# Minibinder mutations against Sphingomonadales elongation factor P

The binder covers a patch of strands and neighbouring loops on elongation factor P from Sphingomonadales, a surface mixing leucines, small polar residues and arginines. All structures and outcomes here are computed, so real binding may differ.

Target sequence: MPILVAAVCLAAPAPALSQSGAPLTTLPVGRYQCSLPGDAGGAAWVPIEELRFSIKNASRYLSPQGDGTYLMRGKELVFTRGPLKDQRFQRMGTSILRKIGVDGSLSRLRCVRTGPLQ

Starting binder, 92 residues: VIERKLKKMEKFLKELKKISRPYGRVLRIIVENRMRDLEKKADKGDLTEDDVDEAFDDIKSILKYILEKFDDKDLSKSDRKILKRILRELAA

Backbone model:
């Protein structure tokens, strides 16, 4: 009688990259929209309007709830003042950010640059 | 009071030139951008003391983050002294 053993591998959330030693950089100027993956029967991405923001220059952002400051260290974005203060994101390329959770792991929440300031 | 604080921001730019590492240039750009924003408001006659205090608070928050999160590999002992001095003057 054959015995079938099924191994179930649980995927762990990926940790954010360490930025020790990384230089200060800037985030591209423009508008950013944030979203979560949608349900199987719905849209691929569901917008999170409260997290939308625009990068004005090398240090400032605008949001619907007010403005503030940000800092880029290597690939890590941190909001240092304003309505989004203490939120952290890892830059995944030119225009894609993933939110870093409180446990230091990357979440499924993504922000993408959608256009220039206007 | 506004003129005195704007002269402090010019002093901060000169102090930041003493940082030879590449992040010093980014910090100078940040201060320059805030000065440019204030200058635009001044040209329109819209500059208030609150605007300048907000700029000081913005720079203060960035320096606090750097001093808390950068280790000795990123931030030399002399660089820490420069940033701490600027932070004290921002708070004064």

The target's strands present Arg60, Thr69, Leu71, Arg73 and Arg81, flanked by loops carrying Leu24 and Ala58. The binder faces them mainly through helices 2 and 3. Every mutation is in the binder, and each design is compared with the parent sequence, the best up to that point.

## p.Ile30Thr, p.Asp58Glu, p.Ser61Tyr

Binder Ile30 rests against target Ala58 and Ser59. On helix 3, Asp58 forms salt bridges with target Arg60 and Arg81, and Ser61 hydrogen-bonds to target Thr69. The triple mutant is predicted to bind more loosely and is dropped. No reliable pose emerges; tyrosine may crowd the serine's site, but the mutations cannot be separated.

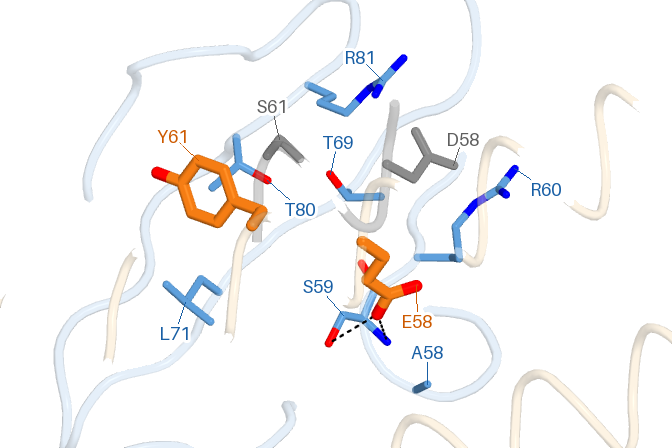
p.Asp58Glu and p.Ser61Tyr near target Arg60, Thr69 and Arg81, with old side chains gray, new ones orange and target residues blue. Each close-up shows one of several predicted models, with close polar atoms joined by dashes; the description keeps to bonds found in a majority of the models.

## p.Asp71Glu

Binder Asp71, in a loop, hydrogen-bonds to target Ser20. Following the mutation, the complex shows essentially unchanged predicted binding, and the parent stays. Glutamate only grazes Ser20, suggesting that the bond contributes little.

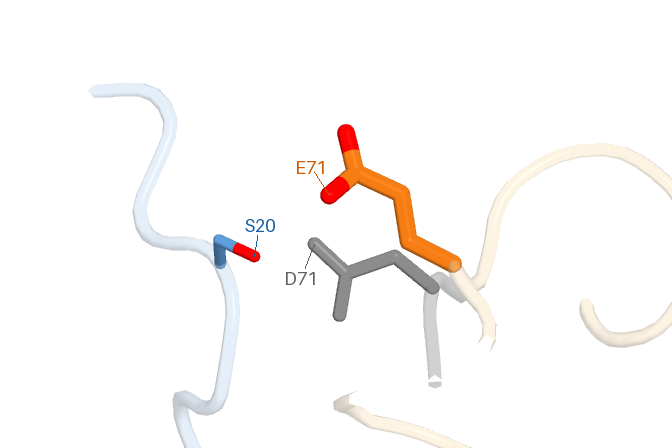
p.Asp71Glu beside target Ser20.

## p.Asp58Trp, p.Ile66Met, p.Asp74Leu

Binder Asp58 pairs with target Arg60 and Arg81, Ile66 touches target Leu71, and loop residue Asp74 pairs with target Arg73. This combination hinders predicted binding and is discarded. Its placement is uncertain, plausibly because hydrophobic side chains replace acids that complement the target's arginines.

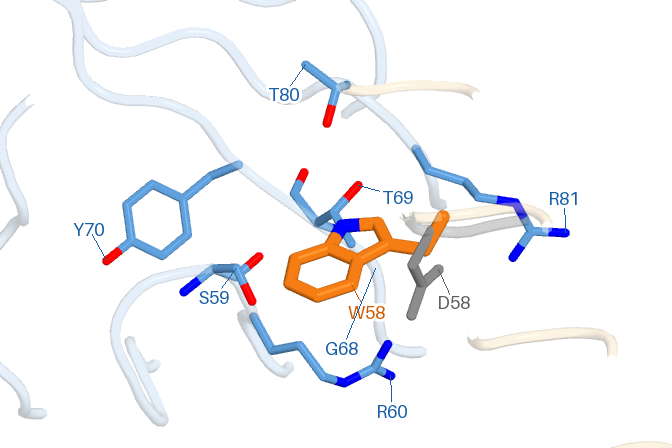
p.Asp58Trp, overlaid on the parent's pose, near target Arg60, Thr69 and Arg81.

## p.Asp37Tyr, p.Glu54His, p.Phe70Met, p.Asp71Glu

Binder Asp37 brushes target Asn57, Glu54 lies near the like-charged target Asp67, Phe70 meets target Leu24 and Arg73, and Asp71 bonds to target Ser20. The computed effect is unfavorable, so the parent stands. There is no dependable pose to inspect. Since p.Asp71Glu is neutral alone, the other mutations are likelier causes.

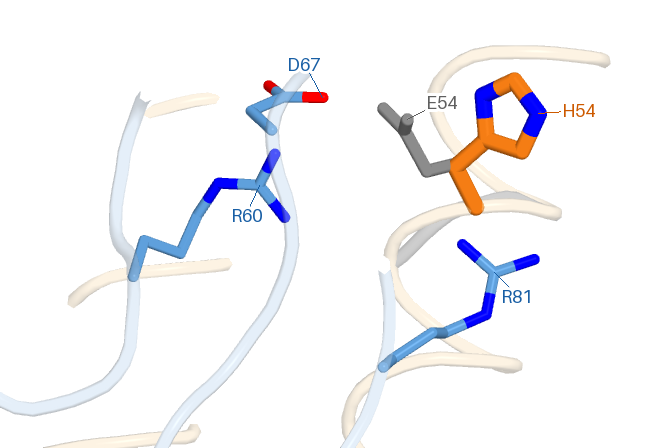
p.Glu54His, overlaid on the parent's pose, near target Arg60, Asp67 and Arg81.

## p.Ile62Ser

Binder Ile62, on helix 3, lies over target Thr69 and Leu71. With serine in place, predicted binding falls, and isoleucine is retained. The binder no longer docks convincingly, probably because a small polar residue leaves this nonpolar contact unfilled.

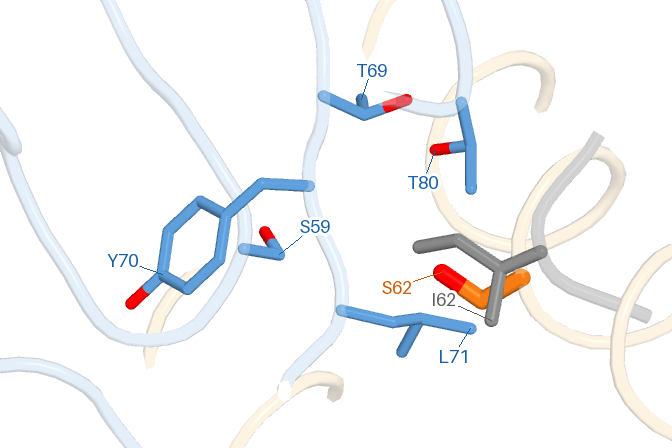
p.Ile62Ser near target Thr69 and Leu71.

## p.Asn33Arg, p.Asp37Ser, p.Phe70Leu

On helix 2, binder Asn33 skims target Asn57 and Ala58, and Asp37 skims the same asparagine. Binder Phe70 contacts target Leu24 and Arg73. This design is expected to bind more loosely and is set aside. Its pose is unresolved; losing the aromatic ring or adding positive charge near a basic surface could be responsible.

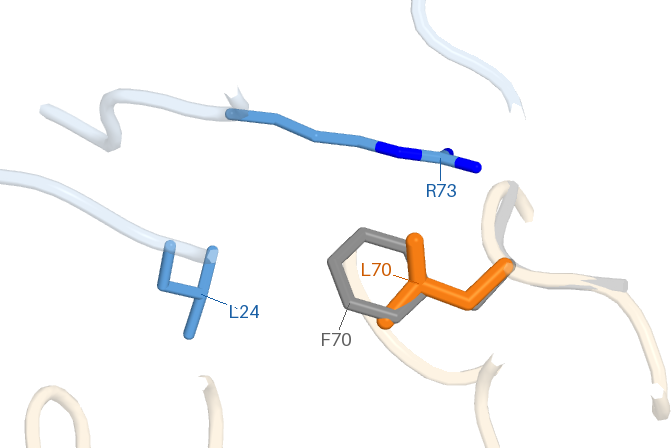
p.Phe70Leu, overlaid on the parent's pose, near target Leu24 and Arg73.

## p.Val26Leu, p.Leu27Gln, p.Glu54Asp, p.Asp71Thr

Binder Val26 and Leu27, on helix 2, both meet target Leu24. Binder Glu54 sits near target Asp67, and Asp71 bonds to target Ser20. Following these mutations, the complex shows impaired predicted binding, and the parent remains. No trustworthy pose results. Polar glutamine may suit the target leucine poorly, though nothing isolates its effect.

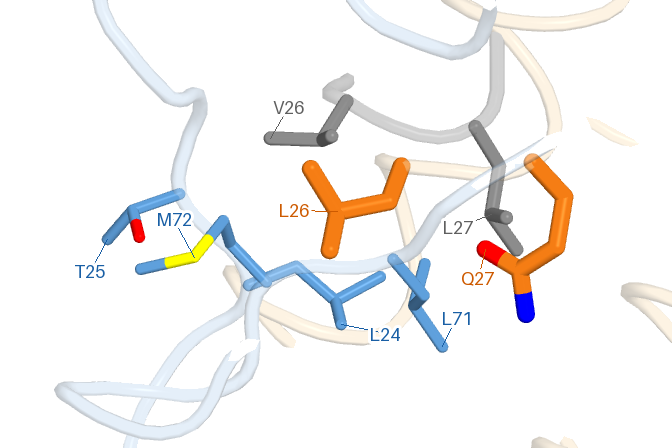
p.Val26Leu and p.Leu27Gln, overlaid on the parent's pose, near target Leu24, Thr25 and Leu71.

## p.Ile30Val

Binder Ile30 leans on target Ala58 and Ser59. For this binder, shortening it to valine hinders predicted binding, so isoleucine stays. The docking becomes uncertain, suggesting that this parent cannot spare even a methyl group here.

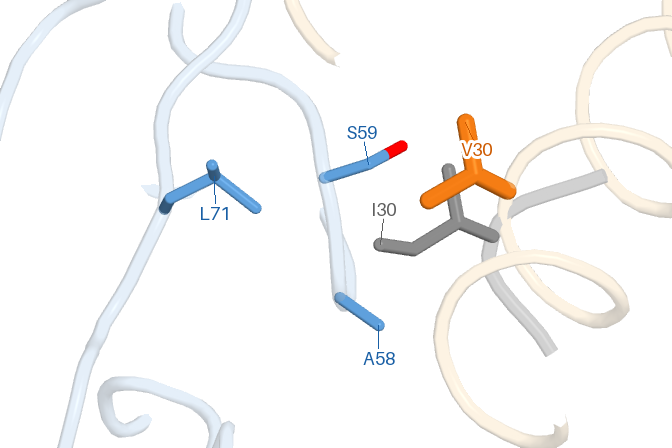
p.Ile30Val near target Ala58, Ser59 and Leu71.

## p.Asn33Glu

Binder Asn33 makes only glancing contact with target Asn57 and Ala58. The predicted effect of glutamate is strongly favorable, and this design becomes the parent sequence. Glu33 settles against both residues and hydrogen-bonds to the Ala58 backbone. Its extra length probably brings a good acceptor within reach, anchoring helix 2 to the target loop.

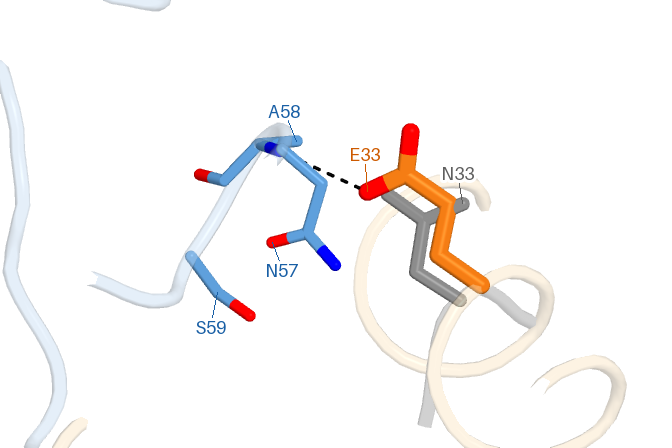
p.Asn33Glu beside target Asn57, Ala58 and Ser59.

## p.Glu33Gln

Binder Glu33 lies against target Asn57 and Ala58, bonding to the latter's backbone. With glutamine in place, predicted binding falls, and glutamate is kept. Gln33 preserves the hydrogen bond and the Asn57 contact but loses its packing against Ala58, while binder Asp74 gains contact with target Gly21. The side chains are similar in size, so the negative charge probably matters, perhaps by strengthening the bond.

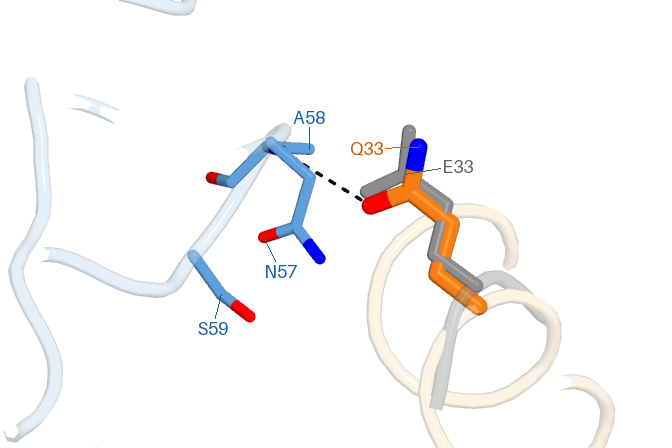
p.Glu33Gln beside target Asn57, Ala58 and Ser59.

## p.Val26Phe

Binder Val26 touches target Leu24. The phenylalanine mutant is predicted to bind more tightly and becomes the parent. Its ring reaches target Leu24, Thr25 and Leu71, spanning loop and strand. That wider coverage apparently outweighs the contacts lost by binder Leu27, Ile30 and Ile66 with target Leu24, Ala58 and Leu71, respectively.

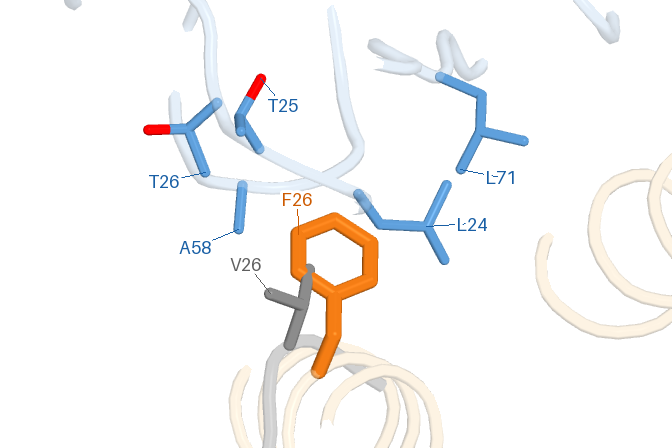
p.Val26Phe near target Leu24, Thr25 and Leu71.

## p.Ile29Arg, p.Ile30Val, p.Ile66Met

Binder Ile29 grazes target Ala58, Ile30 rests on target Ser59, and Ile66 is marginally in touch with target Leu24 and Leu71. Following these mutations, the complex shows improved predicted binding, and all three are carried forward.

Arg29 now lies against target Ala58, Val30 keeps target Ser59, and Met66 engages target Leu24. Binder Phe70 gains target Leu71 and Asp71 bonds to target Ser20, while Phe26 loses target Thr25. Longer, flexible side chains may close gaps, though none earns individual credit. Valine, harmful alone earlier, appears tolerable in this setting.

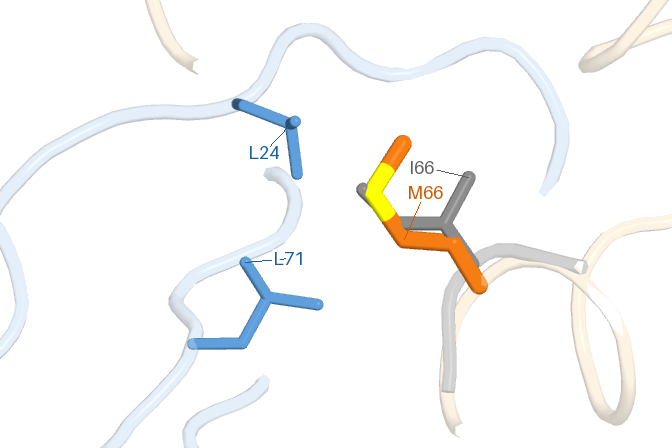
p.Ile66Met near target Leu24 and Leu71.

## p.Lys84Arg

Binder Lys84, on helix 4, has no persistent contact with the target. The mutation is binding-neutral in the prediction and is not adopted. Arginine also stays clear of the interface and preserves the charge, which likely explains the result.

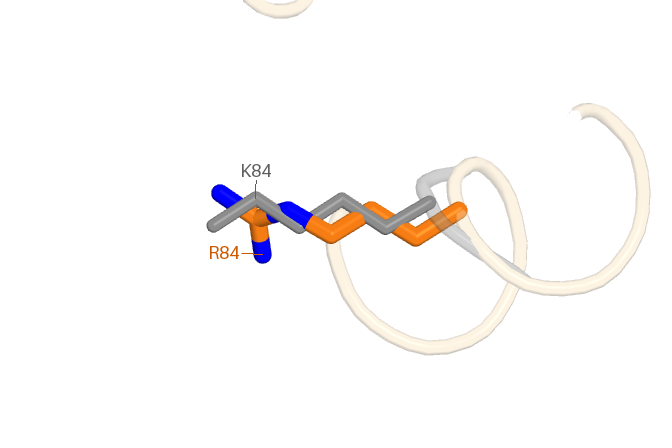
p.Lys84Arg, with no target residue close enough to draw.

## p.Phe26Leu, p.Arg28Gln, p.Asp46Lys, p.Asp57Glu

Binder Phe26 contacts target Leu24 and Leu71, and Asp57 forms a salt bridge with target Arg81. Binder Arg28 and Asp46 make no lasting target contact. The computed effect is favorable, and all four mutations enter the parent sequence.

Leu26 keeps only target Leu24, Glu57 touches target Arg81 without the salt bridge, and Gln28 and Lys46 remain off the interface. Binder Asp37 and Asp71 lose their bonds to target Lys56 and Ser20. However, binder Leu27 regains target Leu24, while Pro22 meets target Pro23 and forms a backbone-to-backbone hydrogen bond with that leucine. The smaller residue 26 may let the target loop approach, but this is not tested separately.

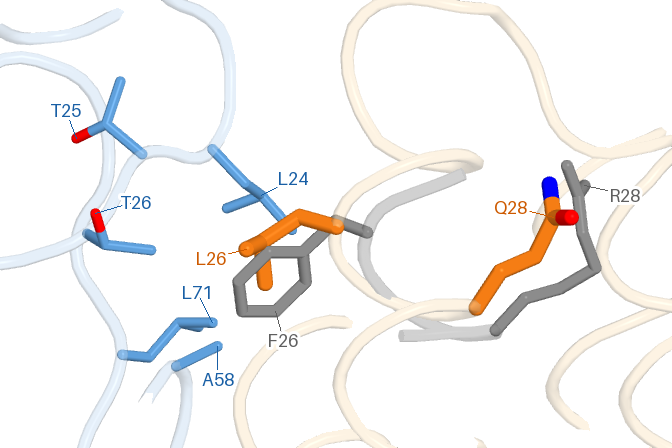
p.Phe26Leu and p.Arg28Gln, with target Leu24, Thr25 and Leu71.

## p.Arg34Tyr

Binder Arg34, on helix 2, lies against target Arg60 despite their like charges. With tyrosine in place, predicted binding falls sharply, and arginine stays. No credible pose remains, and the contacts do not explain why. Arginines can stack, and a rigid ring may fit this space poorly.

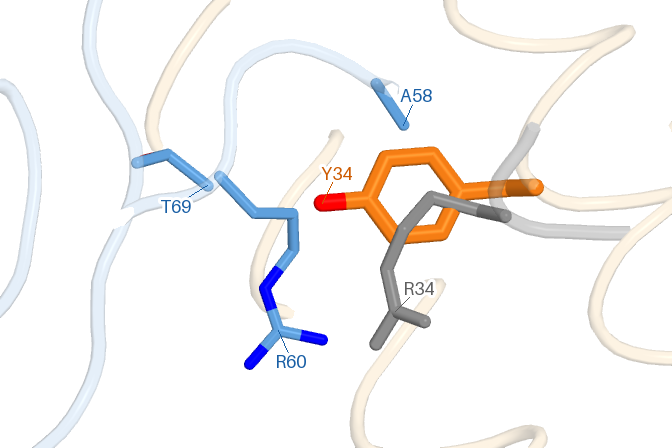
p.Arg34Tyr near target Ala58, Arg60 and Thr69.

## p.Tyr23Trp, p.Leu27Phe, p.Glu33His, p.Glu57Tyr

Binder Tyr23 and Leu27 contact target Leu24, Glu33 bonds to the target Ala58 backbone, and Glu57 touches target Arg81. This design is predicted to bind far more loosely and is rejected.

Trp23 scarcely reaches target Leu24, Phe27 loses steady contact, and His33 lacks the hydrogen bond, although Tyr57 still meets target Arg81. Binder Pro22 and Arg29 also lose their contacts. Gains elsewhere, including a salt bridge from binder Asp37 to target Arg60, apparently cannot offset the looser hold on both target loops.

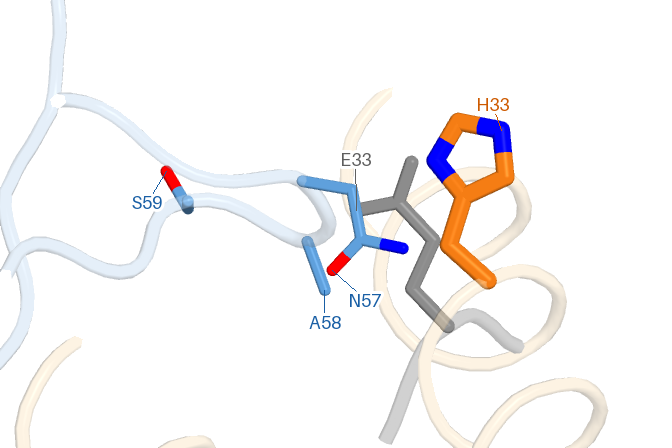
p.Glu33His beside target Asn57, Ala58 and Ser59.

## The best design and what the target favors

The best design carries p.Val26Leu, p.Arg28Gln, p.Ile29Arg, p.Ile30Val, p.Asn33Glu, p.Asp46Lys, p.Asp57Glu and p.Ile66Met. It has a confidently modelled interface and far better predicted binding than the starting binder.

Final sequence: VIERKLKKMEKFLKELKKISRPYGRLLQRVVEERMRDLEKKADKGKLTEDDVDEAFEDIKSILKYMLEKFDDKDLSKSDRKILKRILRELAA

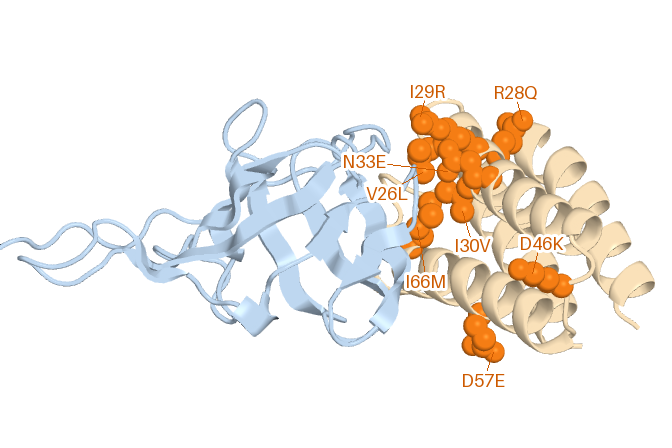
The final complex, with the target pale blue, the binder pale orange and side chains that differ from the start as orange spheres.

The predictions most clearly favor glutamate at binder position 33, bonded to the target Ala58 backbone. They also favor nonpolar cover for target Leu24, supplied by binder Tyr23, Leu26, Leu27, Met66 and Phe70, with Pro22 pairing along the backbone. Over the strands, binder Ile62 and Tyr65 provide packing, and Ser61 hydrogen-bonds to target Thr69.

Acids complement the target's arginines in the model: binder Glu54 pairs with Arg60, Asp58 with Arg60 and Arg81, and Asp74 with Arg73. These positions are never mutated alone, so their individual importance is less certain.

The predictions argue against glutamine at binder position 33, serine at 62 and tyrosine in place of Arg34. Removing acids or introducing several aromatic residues together also fares poorly in the combinations tried. Side-chain size at positions 26 and 30 appears to depend on the surrounding sequence and is best judged afresh in each parent.